The target, a DNA primase/nucleoside triphosphatase C-terminal domain-containing protein from Pseudoflavonifractor (possibly one domain of it): MERGLEEPEAVRTAVDEYQRSSDRIAEFVGEVLEQDTAGEERLMYFYGLYKDWGLENGQKPYGSRAFAQGLERLGIHSVRGRPRNGGSPTTLVRGYRATWAG

The starting design, an 80-residue minibinder: SRRIIRIIERIMRILRRILRRLEEQLRAEEDKEEEAAKKKKKKKKKETPLSRMLNRILRPLRRIYFRLNRILKRLRAAAA

Predicted complex (target, then binder):
Amino acid sequence: MERGLEEPEAVRTAVDEYQRSSDRIAEFVGEVLEQDTAGEERLMYFYGLYKDWGLENGQKPYGSRAFAQGLERLGIHSVRGRPRNGGSPTTLVRGYRATWAG
Amino acid sequence: SRRIIRIIERIMRILRRILRRLEEQLRAEEDKEEEAAKKKKKKKKKETPLSRMLNRILRPLRRIYFRLNRILKRLRAAAA
């Protein structure tokens, strides 16, 4: 009985939480964002859209850290970097834009 | 219901253009704020009155867009 029974249960719990948060954030991404190879936006800009979208859809939004993690789980990566406008380093999301920017 | 869908699509196209223009203006103003903070060696940019006004206009417009998009999604599903 030296198996990792605790490890499989913890993995299942983490997978369930991962799937639930990914589903909610995936809905936002599918409705509000679109892929754009040249796209670069501040994470907090997308988070603001997510909050406003959630209010209109009757959803209680996750916090910004959980939102960023949800994006990461969908393959939407954030990175610390200097914006193209030359401002201070901040958290950026590349490869996406709001649908109205297209 | 096809006419209603087309009307909403037209309204949403107009809203997209408005959102894009206002978002571009806000981005340009935020760039100025960041540049000014950098020149004054401040850690945070200062929001200008224009930036505040643009944010105040943009939020309800985004919410209207999200609502219309939801309505459109439902109408398209009902027509399928």
């Amino acid at each position: 009985m030296e198996r990792g029974l605790e490890e499989p249960e913890a993995v299942r719990t983490a997978v369930d939480e991962y799937q639930r948060s990914s589903d909610r954030i995936a809905e936002f991404v599918g409705e509000v964002l679109e892929q754009d190879t040249a796209g670069e936006e501040r994470l907090m800009y997308f988070y603001g859209l997510y909050k406003d979208w959630g209010l209109e859809n009757g959803q209680k939004p996750y916090g910004s850290r959980a939102f960023a993690q949800g994006l990461e789980r969908l393959g939407i990566h954030s990175v610390r970097g200097r914006p193209r406008n030359g401002g201070s380093p901040t958290t950026l999301v590349r490869g996406y834009r709001a649908t109205w920017a297209g | 219901s096809r006419r209603i869908i087309r009307i909403i699509e037209r309204i949403m196209r107009i809203l997209r253009r408005i959102l894009r223009r206002l978002e571009e203006q806000l981005r340009a103003e935020e760039d100025k704020e960041e540049e000014a903070a950098k020149k004054k060696k401040k850690k945070k940019k200062k929001e200008t009155p224009l930036s505040r006004m643009l944010n105040r206009i943009l939020r309800p417009l985004r919410r209207i867009y999200f609502r219309l998009n939801r309505i459109l999604k439902r109408l398209r599903a009902a027509a399928a």

The site on the target was mostly helical. It offered the acidic side chains Glu27, Glu31, Asp52 and Glu56 and the hydrophobic or aromatic Val32, Tyr45, Leu49, Trp53 and Trp100, along with Arg42 on a strand and a loop containing Gly86, Gly87 and Ser88. The binder met it with two helices. The first ran past Trp100 and Tyr45 toward the loop, while the second presented several arginines to the acids and Phe66 to the hydrophobic residues. All structures and outcomes here came from computer prediction, with nothing measured in a laboratory.

Each mutant was made from the working design, the best one up to that point, and compared with it. Changes always refer to binder residues.

Arg27→His + Glu34→Asp, both in the first helix, was predicted to leave binding essentially unchanged. The binder's Arg27 had formed a salt bridge with the target's Glu41; histidine hydrogen-bonded to that acid and rested against Tyr45. The shorter acid at position 34 gave up the target's Gly87 and Ser88 and paired with Arg42. The exchanges appeared to balance, and neither change was kept.

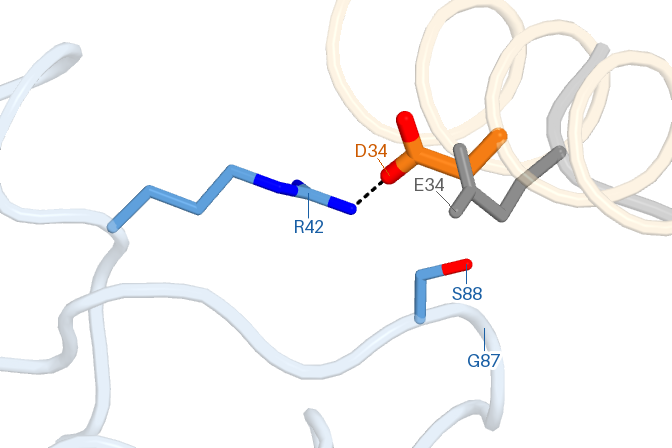
Glu34→Asp near the target's Arg42, Gly87 and Ser88, with the old side chain gray, the new one orange and target residues blue. Here and below, any dashes link polar atoms that lie close in one sampled model; the text follows the consensus of the predictions, so the two can differ.

After Tyr65→Trp, in the second helix, the predicted affinity was about the same. Tryptophan preserved the tyrosine's packing against the target's Trp100 and added a hydrogen bond to Thr99. Elsewhere, the binder's Arg16 and Asn69 gained hydrogen bonds to the target backbone, but Glu34 lost its hold on the loop. With gains offset by losses, the starting sequence remained the working design.

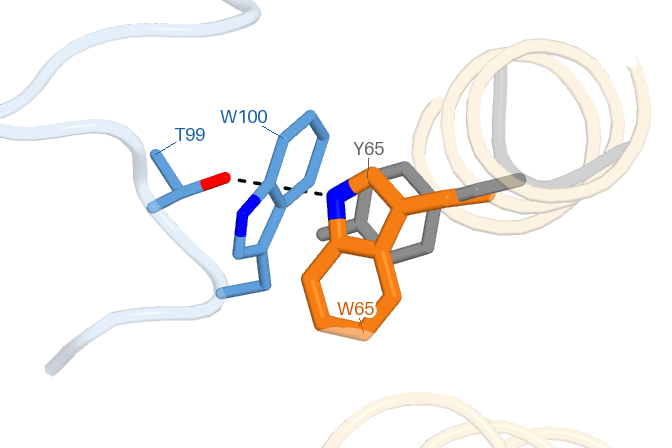
Tyr65→Trp beside the target's Thr99 and Trp100.

Leu19→Asn + Arg62→Asp produced far looser predicted binding and was discarded. Leu19, in the first helix, had lain against the target's Trp100, while Arg62, in the second, had packed on Leu49 and formed a salt bridge with Asp52. The mutant could not be placed reliably on the target. Putting a polar amide against an aromatic ring and setting an acid opposite an acid were both plausible causes, and the pair could not be separated.

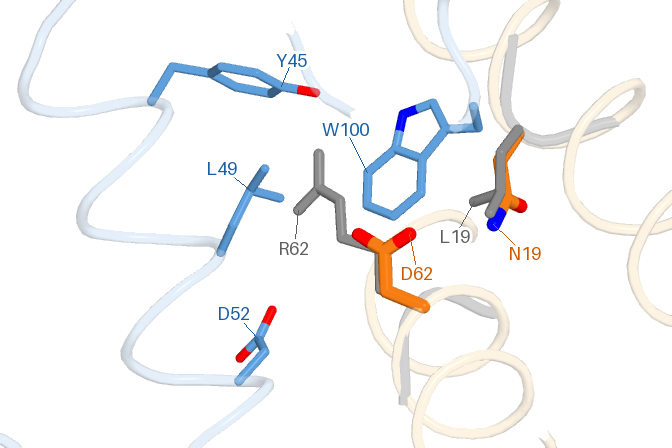
Leu19→Asn + Arg62→Asp, overlaid on the working design's pose, with the target's Tyr45, Leu49, Asp52 and Trp100.

Arg59→Ser strengthened predicted binding. This second-helix arginine had only grazed the target's Asp52, whereas serine made a hydrogen bond to it. Opposite charges do not guarantee a good pair, since the groups must also meet at a suitable distance and angle, and a short hydroxyl side chain seemed to fit this spot better. The mutant became the working design.

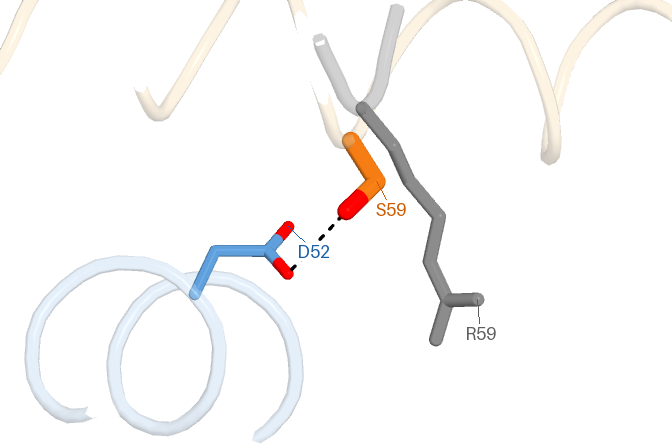
Arg59→Ser next to the target's Asp52.

After Arg16→Ala + Tyr65→Trp, the computed affinity was higher, and both changes were carried forward. The contact partners did not reveal why: position 16 touched the target's Trp100 before and after, and position 65 stayed against Thr99 and Trp100. Alanine favors helices and removes a flexible, charged side chain, while tryptophan offers a broader ring. Tyr65→Trp alone had been neutral, but that was before Ser59 was present, so the gain could not be assigned to alanine with certainty.

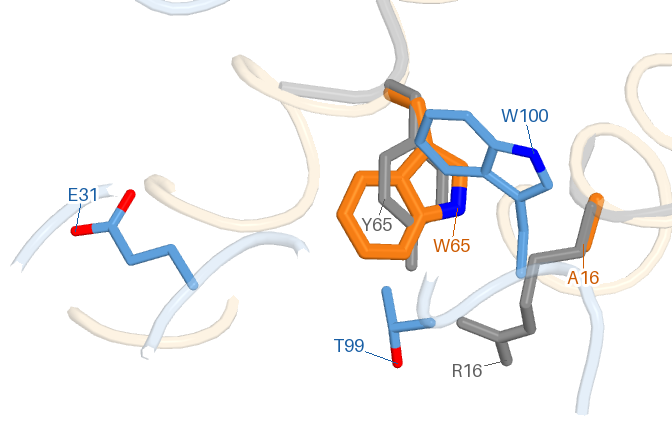
Arg16→Ala + Tyr65→Trp with the target's Glu31, Thr99 and Trp100.

Ser59→Thr + Arg63→Asn, compared with the working design, gave much looser modelled binding and was dropped. Ser59 had hydrogen-bonded to the target's Asp52. Arg63, a turn further along the second helix, had lain across Asp52, Leu55 and Glu56 and formed a salt bridge with Glu56. No trustworthy arrangement emerged for the mutant. Asparagine lacks arginine's reach and charge, although threonine's extra methyl group might also have interfered.

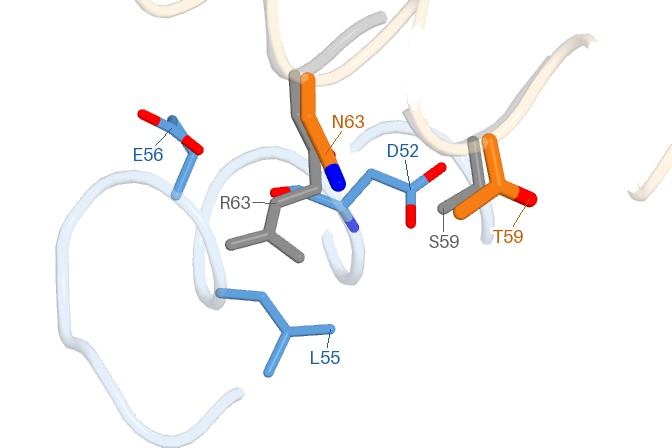
Ser59→Thr + Arg63→Asn, overlaid on the working design's pose, near the target's Asp52, Leu55 and Glu56.

Leu19→Ile + Arg27→Asn weakened predicted binding and was not kept. Isoleucine still touched the target's Trp100, as leucine had, though branching close to the backbone suits a helix less well. At position 27, the salt bridge to the target's Glu41 gave way to a glancing contact with Arg42. Either a poorer hydrophobic fit or the loss of a polar partner without a good replacement could have been responsible.

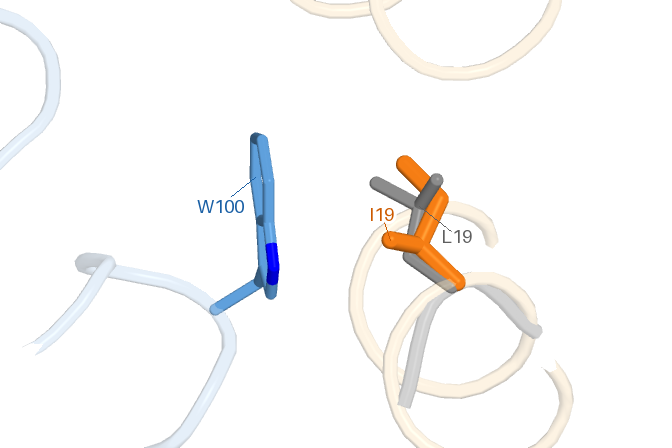
Leu19→Ile against the target's Trp100.

After Arg70→Glu, the expected affinity was far lower. In the working design this second-helix arginine formed salt bridges with the target's Glu27 and Glu31 and hydrogen-bonded to Asn57. Reversing its charge left no dependable model of the complex, presumably because attraction to that acidic cluster had turned into repulsion. Arg70 stayed.

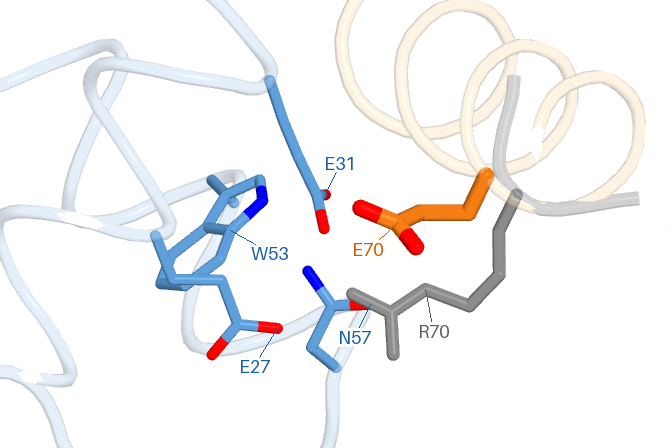
Arg70→Glu, overlaid on the working design's pose, among the target's Glu27, Glu31, Trp53 and Asn57.

Arg63→Glu likewise altered a single charge, and it produced far looser predicted binding. The arginine had bridged to the target's Glu56 while its long side chain covered Asp52 and Leu55. Glutamate would have brought negative charge close to both acids, a likely reason why the mutant found no convincing position on the target. The change was rejected.

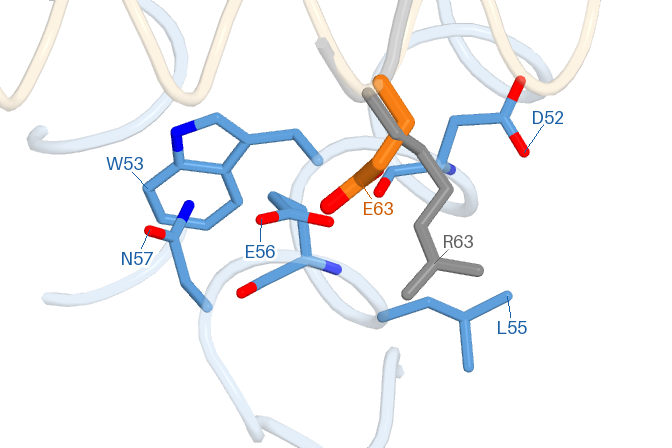
Arg63→Glu, overlaid on the working design's pose, facing the target's Asp52, Leu55 and Glu56.

Phe66→Gln greatly weakened computed binding and was discarded. The phenylalanine ring had nestled among the target's Val32, Asp52, Trp53, Glu56 and Trp100. Glutamine retained Val32 and Trp53 and hydrogen-bonded to the backbone of Leu49 and Trp53, but it no longer reached Trp100. The binder's Arg20 and Glu23 also lost contacts with Trp100. New polar interactions, including salt bridges elsewhere, apparently could not repay the loss of a nonpolar group in this pocket.

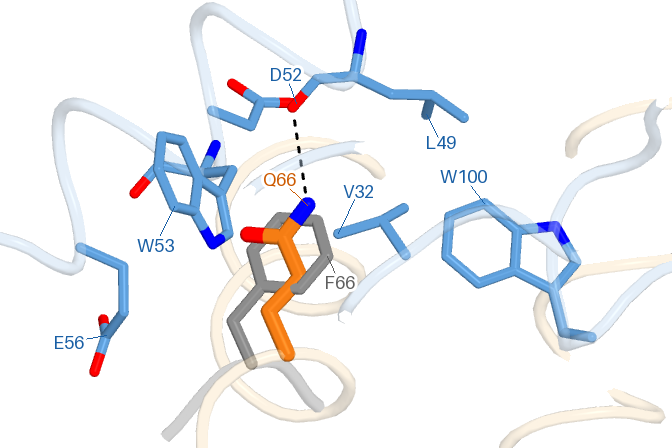
Phe66→Gln among the target's Val32, Leu49, Asp52, Trp53, Glu56 and Trp100.

After Arg63→Tyr + Phe66→Met, the predicted affinity was much lower, so the working design stood. Methionine occupied the hydrophobic pocket, touching the target's Val32, Leu49, Trp53 and Trp100. Tyrosine leaned on Glu56, but without arginine's salt bridge or its contacts with Asp52 and Leu55. The losses at position 63 looked the likelier cause, though this mutant alone could not establish that.

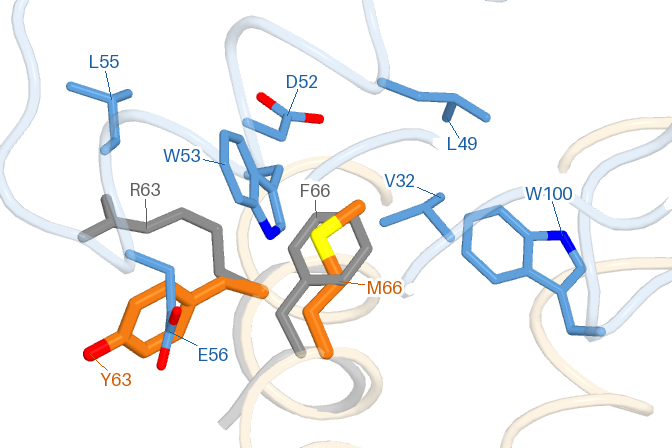
Arg63→Tyr + Phe66→Met with the target's Val32, Leu55, Glu56, Trp53 and Trp100.

Asp31→Ile + Phe66→Met gave tighter modelled binding and became the working design. The binder's Asp31, in the first helix, had scarcely reached the target's Arg42, whereas isoleucine packed against Gly86, where the absence of a side chain leaves the backbone accessible. Methionine kept all the phenylalanine's partners except Glu56. The binder's Arg27 also traded its salt bridge with Glu41 for a hydrogen bond to the Gly86 backbone, despite coming close to the like-charged Arg42. Neither change could be credited alone, but methionine was evidently acceptable with Arg63 in place.

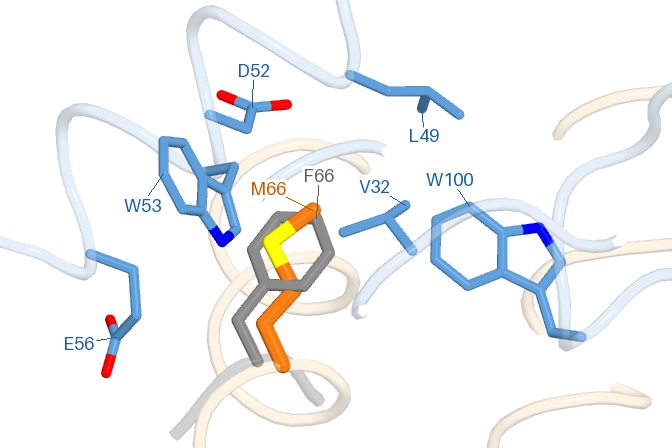
Phe66→Met among the target's Val32, Leu49, Asp52, Trp53, Glu56 and Trp100.

Arg63→Glu, now made in this new background, sharply weakened predicted binding and was again rejected. Arg63 had still been paired with the target's Glu56 and packed against Asp52 and Leu55, and without it the complex could not be modelled with confidence. The changes at positions 31 and 66 did not make up for the probable repulsion.

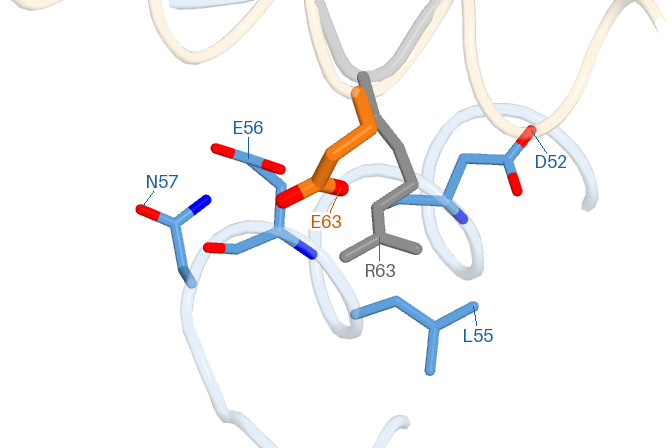
Arg63→Glu, overlaid on the working design's pose, near the target's Asp52, Leu55, Glu56 and Asn57.

After Arg20→Lys + Ile31→Leu, the computed affinity was about the same, and neither first-helix change was adopted. Arg20 had hydrogen-bonded to the backbone of the target's Trp100 and packed on Trp100 and Ala101, which lysine only brushed. Leucine sat against Gly86 as isoleucine had. This suggested that the Arg20 hydrogen bond was dispensable and that either aliphatic side chain could serve at the loop.

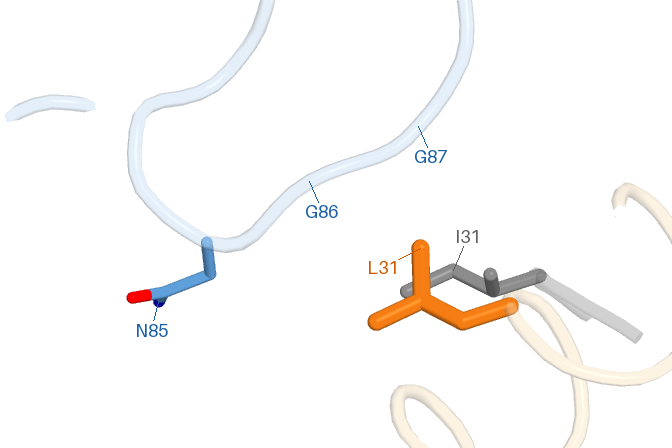
Ile31→Leu beside the target's Asn85, Gly86 and Gly87.

Arg67→Phe produced roughly equivalent predicted binding and was not kept. This second-helix arginine had a salt bridge to the target's Glu56, and phenylalanine made only slight contact there. The contrast with position 63 was instructive: both arginines paired with the same glutamate, yet this one could be spared, perhaps because Arg63 remained to satisfy the charge and also covered neighboring residues.

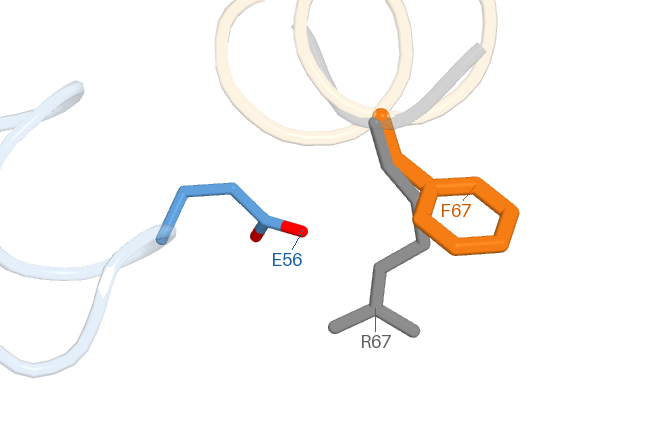
Arg67→Phe near the target's Glu56.

Trp65→Tyr + Met66→Phe, which restored both starting residues, left expected binding essentially unchanged. Tyrosine kept the target's Trp100 but lost Thr99, while phenylalanine filled the pocket and regained Glu56. The working design was retained. The near tie hinted that the earlier gains owed more to Ala16 and Ile31, although opposing effects at positions 65 and 66 could have cancelled.

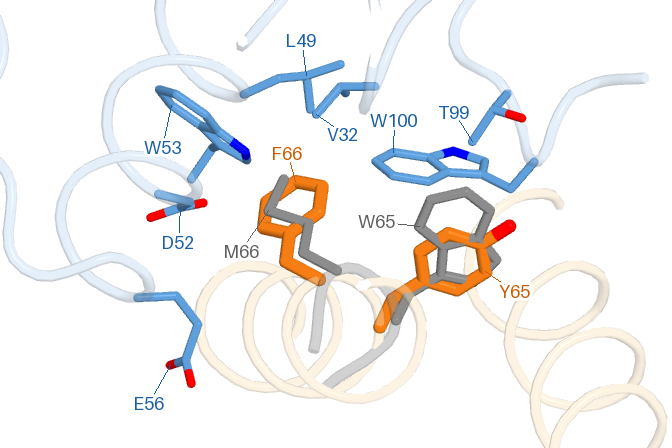
Trp65→Tyr + Met66→Phe with the target's Val32, Trp53, Glu56, Thr99 and Trp100.

After Arg63→His + Asn69→Asp, the predicted affinity was far lower, with no reliable placement of the binder, and the mutant was dropped. Histidine, shorter and mostly neutral, was unlikely to reproduce arginine's salt bridge to the target's Glu56. Asn69 had hydrogen-bonded to the backbone of the target's Glu31, and aspartate would have removed a donor while adding negative charge beside an acid. Both changes may have contributed.

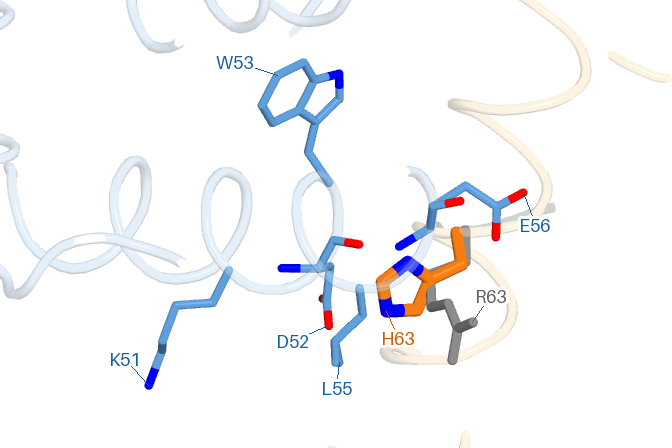
Arg63→His, overlaid on the working design's pose, near the target's Asp52, Leu55 and Glu56.

The best design overall carried Arg16→Ala + Asp31→Ile + Arg59→Ser + Tyr65→Trp + Phe66→Met. It had a confidently modelled interface and was predicted to bind far better than the starting design.

Its sequence: SRRIIRIIERIMRILARILRRLEEQLRAEEIKEEEAAKKKKKKKKKETPLSRMLNRILSPLRRIWMRLNRILKRLRAAAA

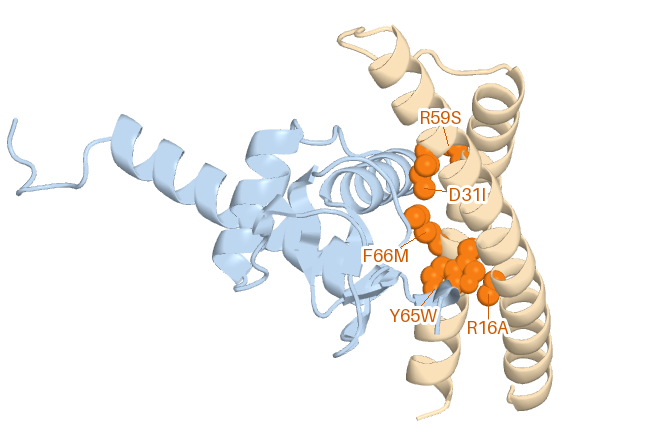
The final complex, with the target pale blue, the binder pale orange and side chains that differ from the start shown as orange spheres.

Taken together, the predictions favored a second helix that answered the target's acids with well-placed arginines. Binder Arg63, facing Glu56, and Arg70, facing Glu27 and Glu31, had the clearest support, and every mutant lacking either fared far worse. Arg62 also paired with the target's Asp52, though it was never tested alone. Positive charge was not needed everywhere: position 59 did better as a serine hydrogen-bonded to Asp52, and position 67 tolerated phenylalanine.

The predictions also favored a nonpolar side chain, methionine or phenylalanine, at binder position 66, in the pocket formed by the target's Val32, Trp53 and Trp100. Around Trp100, the best design used alanine at 16, leucine at 19 and an aromatic residue at 65, while isoleucine or leucine at 31 suited the Gly86 loop. These preferences rested largely on paired changes and were less certain. The clearest things to avoid were acids at positions 63 and 70 and a polar amide at 66, and there was reason for caution in replacing Leu19, Arg62 or Asn69.